User: The target is a coil-containing protein from an unclassified Caudoviricetes virus: MELFAKAVKSGLTFATERGRITPQDLWNLPLTGNNGFNLKTVSRELLKAVKVTQEEDLVTETNSVDASNQLRLEVIKFIIADKKEEKEINEKTLENKQKREQLLKLKAKKQGEAMEELSVEEIDAQLAALNS
The starting nanobody is: QVQLQESGGGLVQAGGSLRLTCALSERTLNILSLGWFRQPPGKEREFVASLRILSGRTHYTDSVKGRFTISRDNAENTLYLQMNSLKTEDTAVYYCAAKDVNLIRGPGEYDYWGQGTQVTVSS

In silico complex, binder last:
Amino acid sequence: MELFAKAVKSGLTFATERGRITPQDLWNLPLTGNNGFNLKTVSRELLKAVKVTQEEDLVTETNSVDASNQLRLEVIKFIIADKKEEKEINEKTLENKQKREQLLKLKAKKQGEAMEELSVEEIDAQLAALNS
Amino acid sequence: QVQLQESGGGLVQAGGSLRLTCALSERTLNILSLGWFRQPPGKEREFVASLRILSGRTHYTDSVKGRFTISRDNAENTLYLQMNSLKTEDTAVYYCAAKDVNLIRGPGEYDYWGQGTQVTVSS
Repeated sequence: MELFAKAVKSGLTFATERGRITPQDLWNLPLTGNNGFNLKTVSRELLKAVKVTQEEDLVTETNSVDASNQLRLEVIKFIIADKKEEKEINEKTLENKQKREQLLKLKAKKQGEAMEELSVEEIDAQLAALNS
Repeated sequence: QVQLQESGGGLVQAGGSLRLTCALSERTLNILSLGWFRQPPGKEREFVASLRILSGRTHYTDSVKGRFTISRDNAENTLYLQMNSLKTEDTAVYYCAAKDVNLIRGPGEYDYWGQGTQVTVSS
């Protein structure tokens, strides 16, 4: 939360193929897809820009990274991590639902198998009990 | 490095309520998620609830939905677990945990853990 407030107070924007966007717009982007307008693409271009700046400064003894770009990296990293966590939780929830369904089917099969192992005499006794 | 300390555990009758507290040693900008876990007697530690710091979203294991509420006080740097309608099955050592955004971990893994607080629900 403090990180996002710092970005907003700084007037921070993020370069994209569709122009510069705000931290709020960035937060609304999907991780992937959307015809390339996504967090994966924006973060990749940001990392390239940071790397190029560092390489161009190799002649000087101080290889400084733009403080604004470092803040951009921290913001987008946090947003990506949050979205990945949500995706993971959703996938686990679906997995658990599917496992539950599979276990219920197995339970029903095992119960049916137990019924098939009853002798004719045991079946006849249960039928007789119902008619009494 | 974050240090976590749980408190608020104790003995309570079934149907009762308890509120667990987790104090964090410092305000940290790099915590992605806070969570509560529990270890019932003779069983492995299991997930109870989580809260993501950025979005505020919460997640609960099915057995506690509607009964437990995870929340946070940003000013006090404190995580809470409000436990209502307690059942004997809720008896466990409860742990708070935090996930650091900068550390690479597997899914569902947390980086910092408290020492635990005992909750005992009597019938």
Where do they meet?

Model: On a helical target surface, where hydrophobic Phe4, Trp27 and Phe78 adjoin acidic Asp82, Glu85 and Glu86. All structures and binding outcomes here are computed, not measured. Numbering is sequential along each chain, not an antibody scheme, and every swap is in the binder.

User: Are serine 55 to leucine and arginine 57 to isoleucine, in CDR2, likely to make it stickier?

Model: No, likely unchanged, so the starting design stays. Leu55 rests against target Trp27, while Ile57 gives up a salt bridge to target Glu86. Gain and loss may cancel.

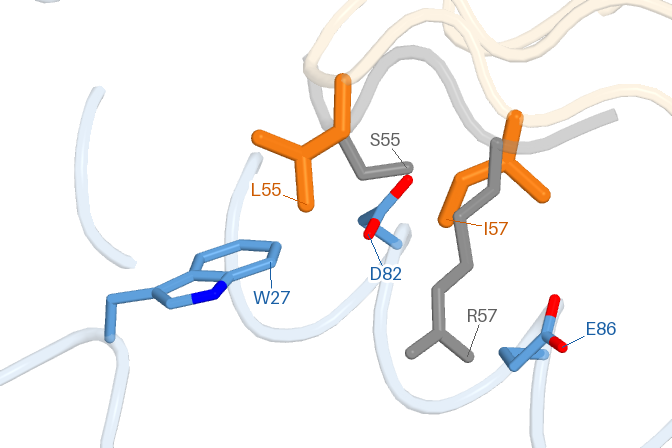
Serine 55 to leucine and arginine 57 to isoleucine near target Trp27, Asp82 and Glu86, with old side chains gray, new ones orange and target residues blue. Only one of the repeated predictions is pictured each time, with dashes for its possible hydrogen bonds; the text follows the consensus of the predictions, so the two can differ.

User: Would a candidate with serine 33 to threonine in CDR1 and glycine 108 to tyrosine in CDR3 be preferred?

Model: Yes, it is predicted to bind better and becomes the best design so far. Ser33 only grazes target Glu85, whereas threonine, with its extra methyl, packs and hydrogen-bonds there. Binder Arg52 gains a salt bridge to that glutamate, and Tyr108 brushes target Ile89 and Lys92. Either swap could be responsible.

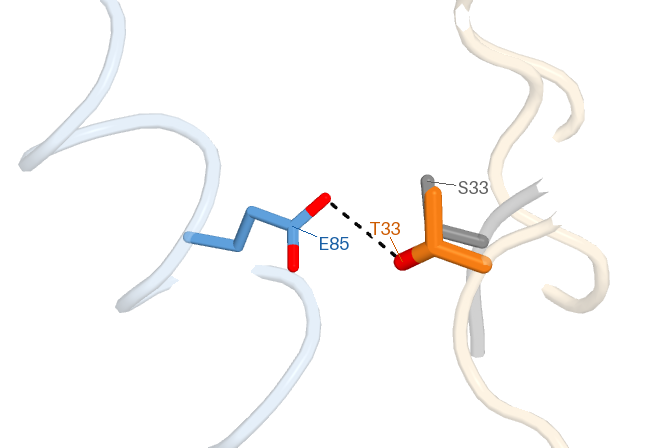
Serine 33 to threonine beside target Glu85.

User: How would you classify leucine 29 to glutamate in CDR1 with leucine 54 to tyrosine in CDR2?

Model: Predicted binding increases, and both carry forward. Tyr54 keeps leucine's contacts with target Phe4, Trp27, Phe78 and Ile79 and adds Leu3. The larger ring plausibly covers this hydrophobic patch better, though Glu29, which hardly meets the target, could contribute.

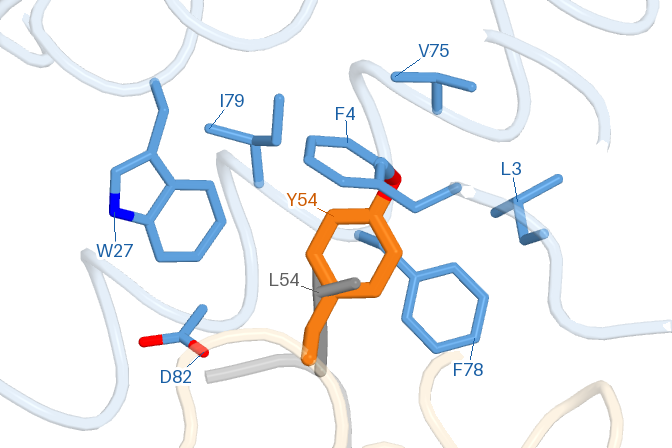
Leucine 54 to tyrosine among target Leu3, Phe4, Trp27 and Phe78.

User: Are leucine 32 to phenylalanine, arginine 52 to tyrosine and arginine 105 to lysine, one per CDR, likely to add stickiness?

Model: No, likely far less sticky, with no reliable pose. Arg52 forms salt bridges with target Asp82, Glu85 and Glu86, which neutral tyrosine cannot replace. That is the main suspect, although Leu32 also sits against target Ala81 and Asp82. Arg105 is peripheral.

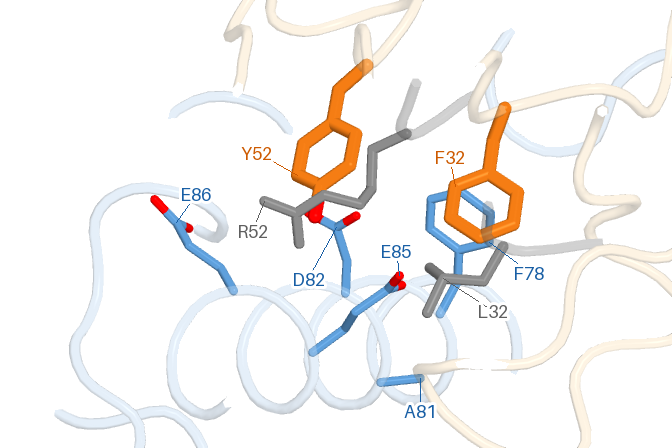
Arginine 52 to tyrosine and leucine 32 to phenylalanine near target Phe78, Asp82 and Glu85.

User: Would arginine 105 to glycine and tyrosine 108 to glycine, in CDR3, beat the best design so far?

Model: No, predicted binding is much weaker. Both lose their light contacts, with target Glu88 and with Ile89 and Lys92 respectively. Binder Thr33 and Arg52 also lose contacts with target Glu85, so two glycines may loosen the loop and unsettle its neighbours.

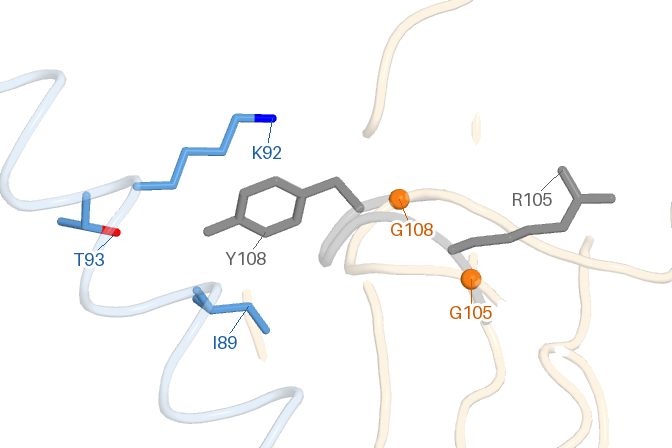
Tyrosine 108 to glycine and arginine 105 to glycine near target Ile89 and Lys92.

User: How do you classify isoleucine 31 to threonine in CDR1 with leucine 103 to serine in CDR3?

Model: Essentially unchanged in the prediction, so neither is kept. Position 31 skims target Phe78 either way, and 103 has no lasting contact. Binder Asn102 loses its hydrogen bond to target Lys77 at no evident cost.

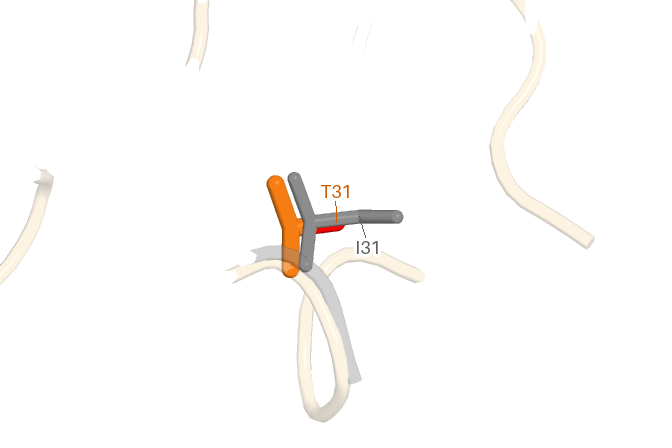
Isoleucine 31 to threonine, with no target residue close enough to draw.

User: Is stickiness likely to rise with leucine 32 to isoleucine, threonine 33 to arginine and, in CDR3, glycine 106 to proline?

Model: No, it likely falls sharply, and the pose is uncertain. Isoleucine reshapes the contact with target Ala81 and Asp82, arginine may be too long for threonine's place against Glu85, and proline could strain the loop near Glu88.

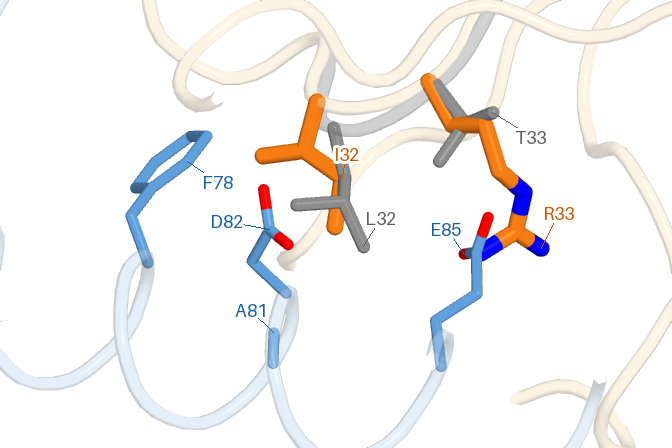
Leucine 32 to isoleucine and threonine 33 to arginine, laid onto the earlier pose near target Ala81, Asp82 and Glu85.

User: Would asparagine 30 to tyrosine in CDR1 with isoleucine 53 to arginine in CDR2 be preferred?

Model: No, predicted binding is about equal, and neither is kept. Tyr30, like asparagine, only grazes target Phe78. Position 53 gains a salt bridge to target Glu2, and binder Tyr54 a hydrogen bond there, but these bring no clear benefit.

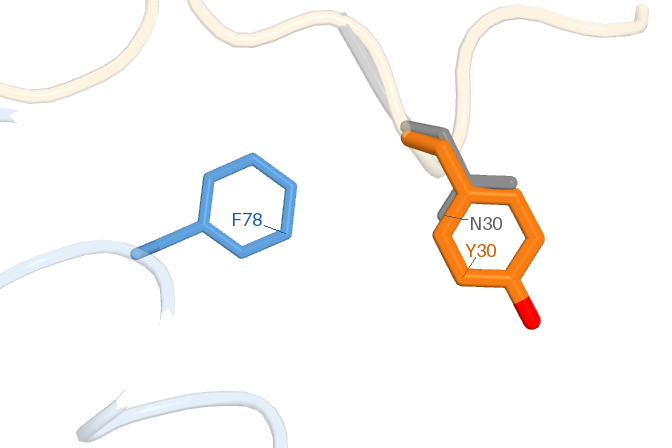
Asparagine 30 to tyrosine beside target Phe78.

User: How would you classify asparagine 30 to lysine with leucine 32 to alanine?

Model: Predicted binding decreases greatly, with no dependable pose. Since position 30 tolerates tyrosine, the likelier cause is short alanine giving up leucine's packing against target Ala81 and Asp82.

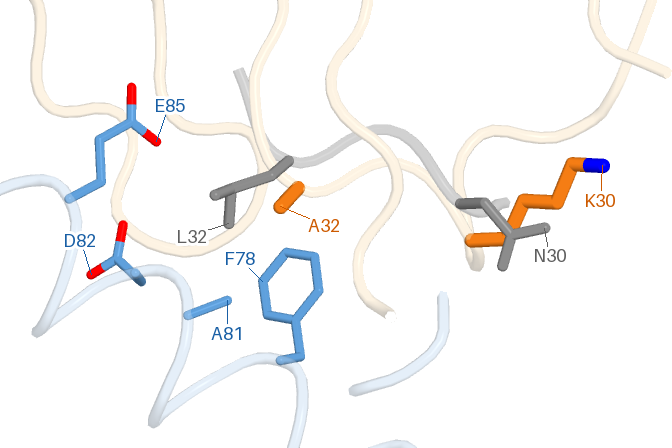
Leucine 32 to alanine and asparagine 30 to lysine near target Phe78, Ala81 and Asp82.

User: Are arginine 57 to lysine and, in CDR3, lysine 99 to arginine and leucine 103 to serine likely to add stickiness?

Model: Yes, likely stickier, and all three carry forward. Arg99 keeps the salt bridge to target Glu85, Lys57 loses the one to Glu86, and Ser103 stays clear. Binder Pro107 gains packing against target Lys92. Arginine's broad charged group may suit Glu85, but the contacts don't clearly explain the gain.

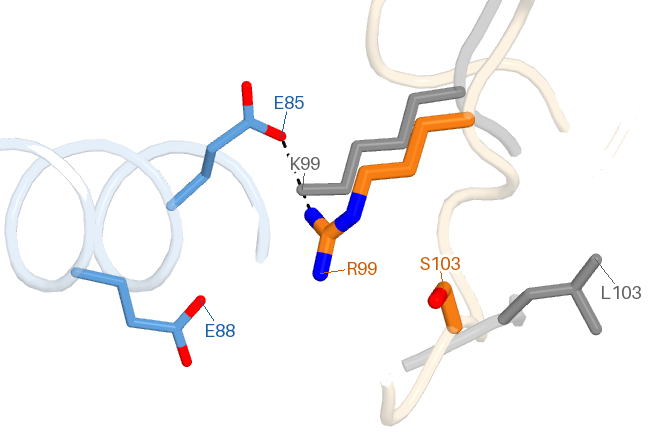
Lysine 99 to arginine and leucine 103 to serine near target Glu85 and Glu88.

User: Would tyrosine 54 to serine, arginine 105 to histidine and glycine 106 to alanine be preferred?

Model: No, the best design so far is predicted to bind far better. Ser54 touches target Trp27 and Phe78 and hydrogen-bonds to Asp82, but loses Leu3 and Phe4, probably leaving the hydrophobic patch underfilled. Binder Ser55 loses its contacts too, and neither CDR3 swap engages the target.

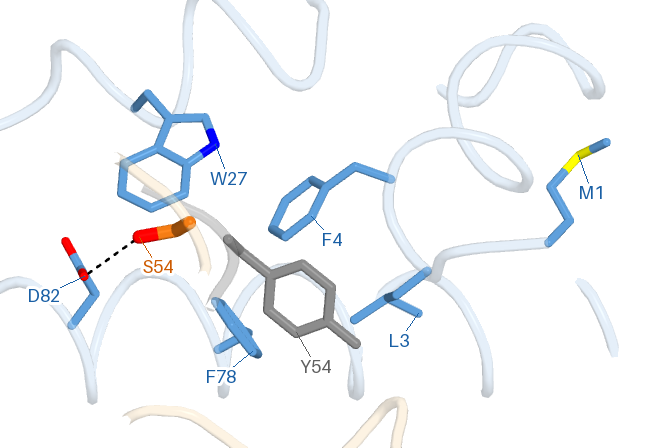
Tyrosine 54 to serine near target Leu3, Phe4, Trp27 and Asp82.

User: How do you classify arginine 52 to histidine, arginine 105 to lysine and, in CDR3, proline 107 to tyrosine?

Model: A large predicted decrease, without a trustworthy pose. Short, mostly neutral histidine is unlikely to span three acidic side chains. Replacing Pro107 may also disturb its packing against target Glu88, Ile89 and Lys92.

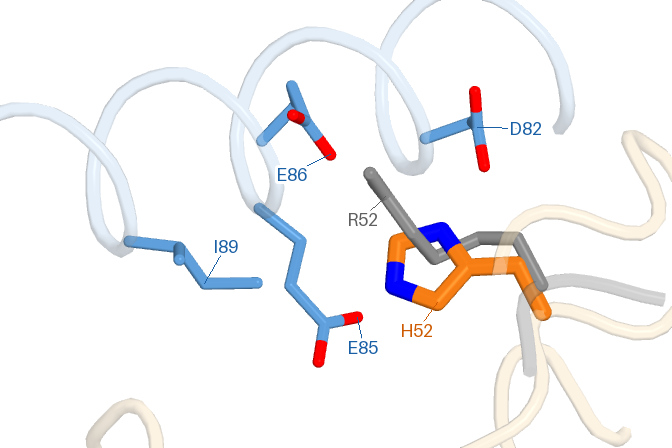
Arginine 52 to histidine near target Asp82, Glu85 and Glu86.

User: Are arginine 52 to glycine, tyrosine 54 to leucine and lysine 57 to glutamine likely to add stickiness?

Model: No, likely far less sticky. Gly52 loses all of arginine's contacts, probably the main cost. Leu54 stays on the hydrophobic patch but misses target Leu3, and Gln57 only brushes Glu86. A new salt bridge from binder Arg99 to target Glu88 does not compensate.

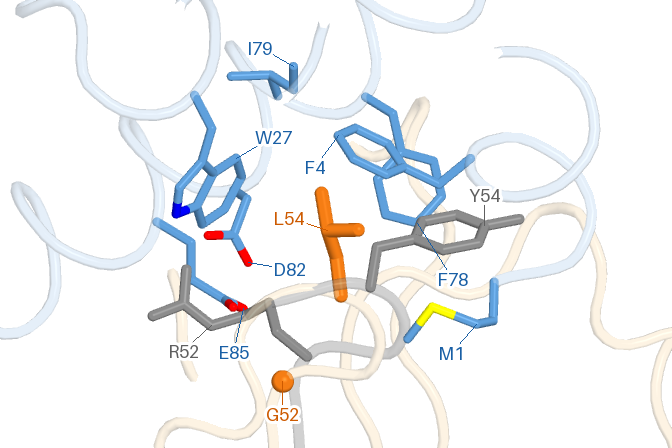
Tyrosine 54 to leucine and arginine 52 to glycine near target Phe4, Phe78, Asp82 and Glu85.

User: Would arginine 52 to tyrosine with tyrosine 108 to lysine be preferred?

Model: No, predicted binding is much poorer and the pose unresolved. The acidic cluster again loses its partner, while Lys108 may be repelled by target Lys92, which tyrosine rests against.

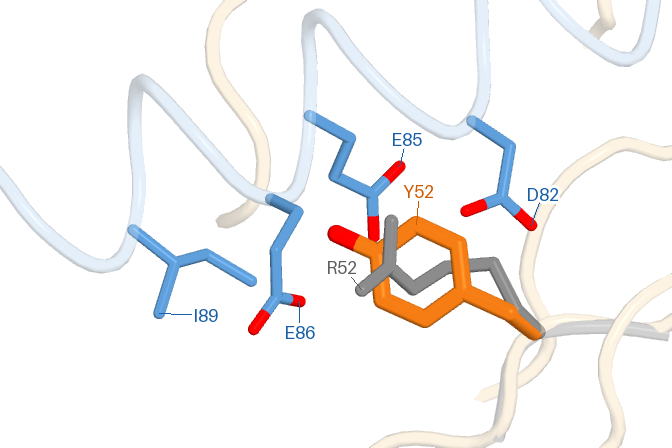
Arginine 52 to tyrosine, laid onto the earlier pose near target Asp82, Glu85 and Glu86.

User: How would you classify arginine 52 to isoleucine, lysine 57 to glutamate and arginine 105 to phenylalanine?

Model: Predicted binding drops steeply, and no convincing pose emerges. Three positive charges go, and Glu57 adds a negative one near target Asp82 and Glu86, which probably repel it.

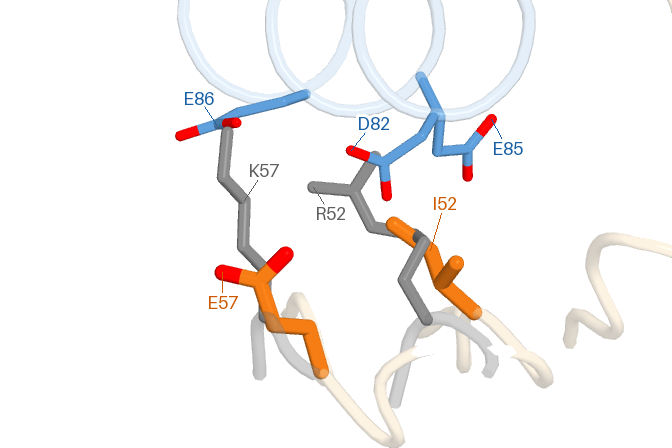
Arginine 52 to isoleucine and lysine 57 to glutamate near target Asp82, Glu85 and Glu86.

User: Is stickiness likely to rise with tyrosine 54 to leucine and, in CDR3, valine 101 to leucine and proline 107 to glutamate?

Model: No, it likely falls a long way, with the pose in doubt. Leucine occupies 54 in earlier well-defined complexes, so the other swaps are stronger suspects. Leu101 may crowd target Lys77 and Phe78, where valine fits, and Glu107 may repel target Glu88.

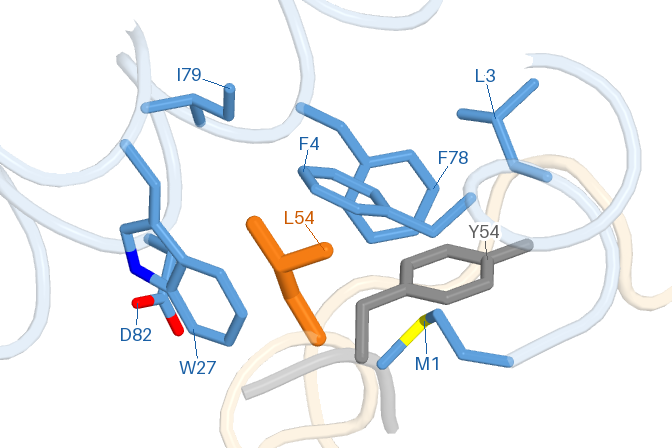
Tyrosine 54 to leucine near target Leu3, Phe4, Trp27 and Phe78.

User: Would arginine 105 to lysine, proline 107 to lysine and tyrosine 108 to isoleucine be preferred?

Model: No, the best design so far is predicted to bind better. Lys105 stays clear, Lys107 merely grazes target Glu88, and Ile108 shifts from Lys92 to Glu85, Glu88 and Ile89. That packing apparently cannot replace proline's and tyrosine's.

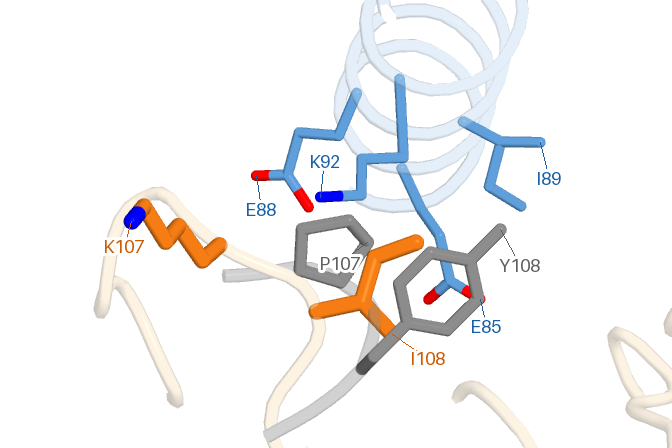
Tyrosine 108 to isoleucine and proline 107 to lysine near target Glu88, Ile89 and Lys92.

User: How do you classify leucine 32 to phenylalanine with lysine 57 to histidine?

Model: Predicted binding decreases. Phe32 adds target Phe78 to leucine's contacts, and position 57 stays marginal. However, binder Arg52 loses its salt bridge to target Glu85, and Pro107 its contact with Lys92. The bulkier ring may shift the binder.

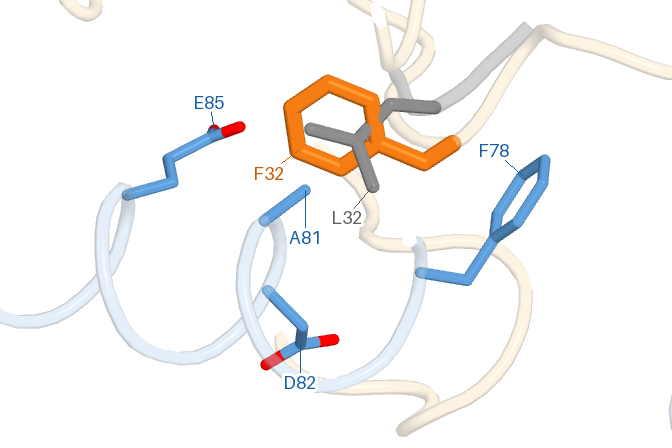
Leucine 32 to phenylalanine near target Phe78, Ala81, Asp82 and Glu85.

User: Which design is best overall, and what does this target want?

Model: The one carrying Glu29, Thr33, Tyr54, Lys57, Arg99, Ser103 and Tyr108, confidently modelled and predicted to bind far better than the start: QVQLQESGGGLVQAGGSLRLTCALSERTENILTLGWFRQPPGKEREFVASLRIYSGKTHYTDSVKGRFTISRDNAENTLYLQMNSLKTEDTAVYYCAARDVNSIRGPYEYDYWGQGTQVTVSS

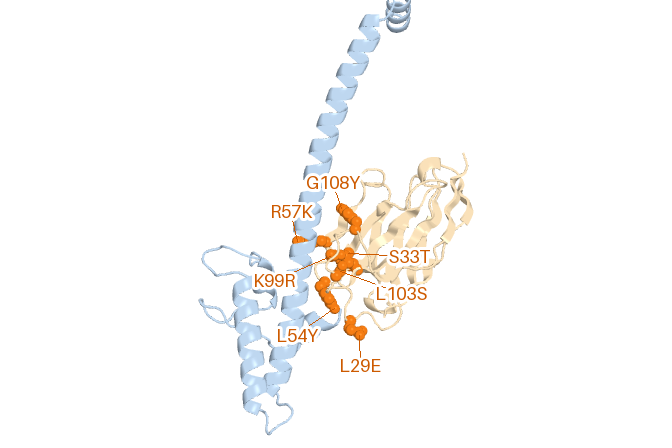
The final complex, with the target pale blue, the binder pale orange and side chains that differ from the start as orange spheres.

The swaps come in groups, so individual roles are inferred. The predictions favor binder Arg52 spanning target Asp82, Glu85 and Glu86, with Arg99's charge and Thr33's small hydroxyl-bearing side chain also meeting Glu85. They favor an aromatic at binder 54 against target Leu3, Phe4 and Phe78, medium-sized aliphatics at 32 and 101 near Ala81 and Phe78, and Pro107 and Tyr108 toward target Lys92. They disfavor replacing Arg52, shrinking 54, reshaping 32, adding glycines to CDR3 and placing negative charge beside the target's acidic stretch.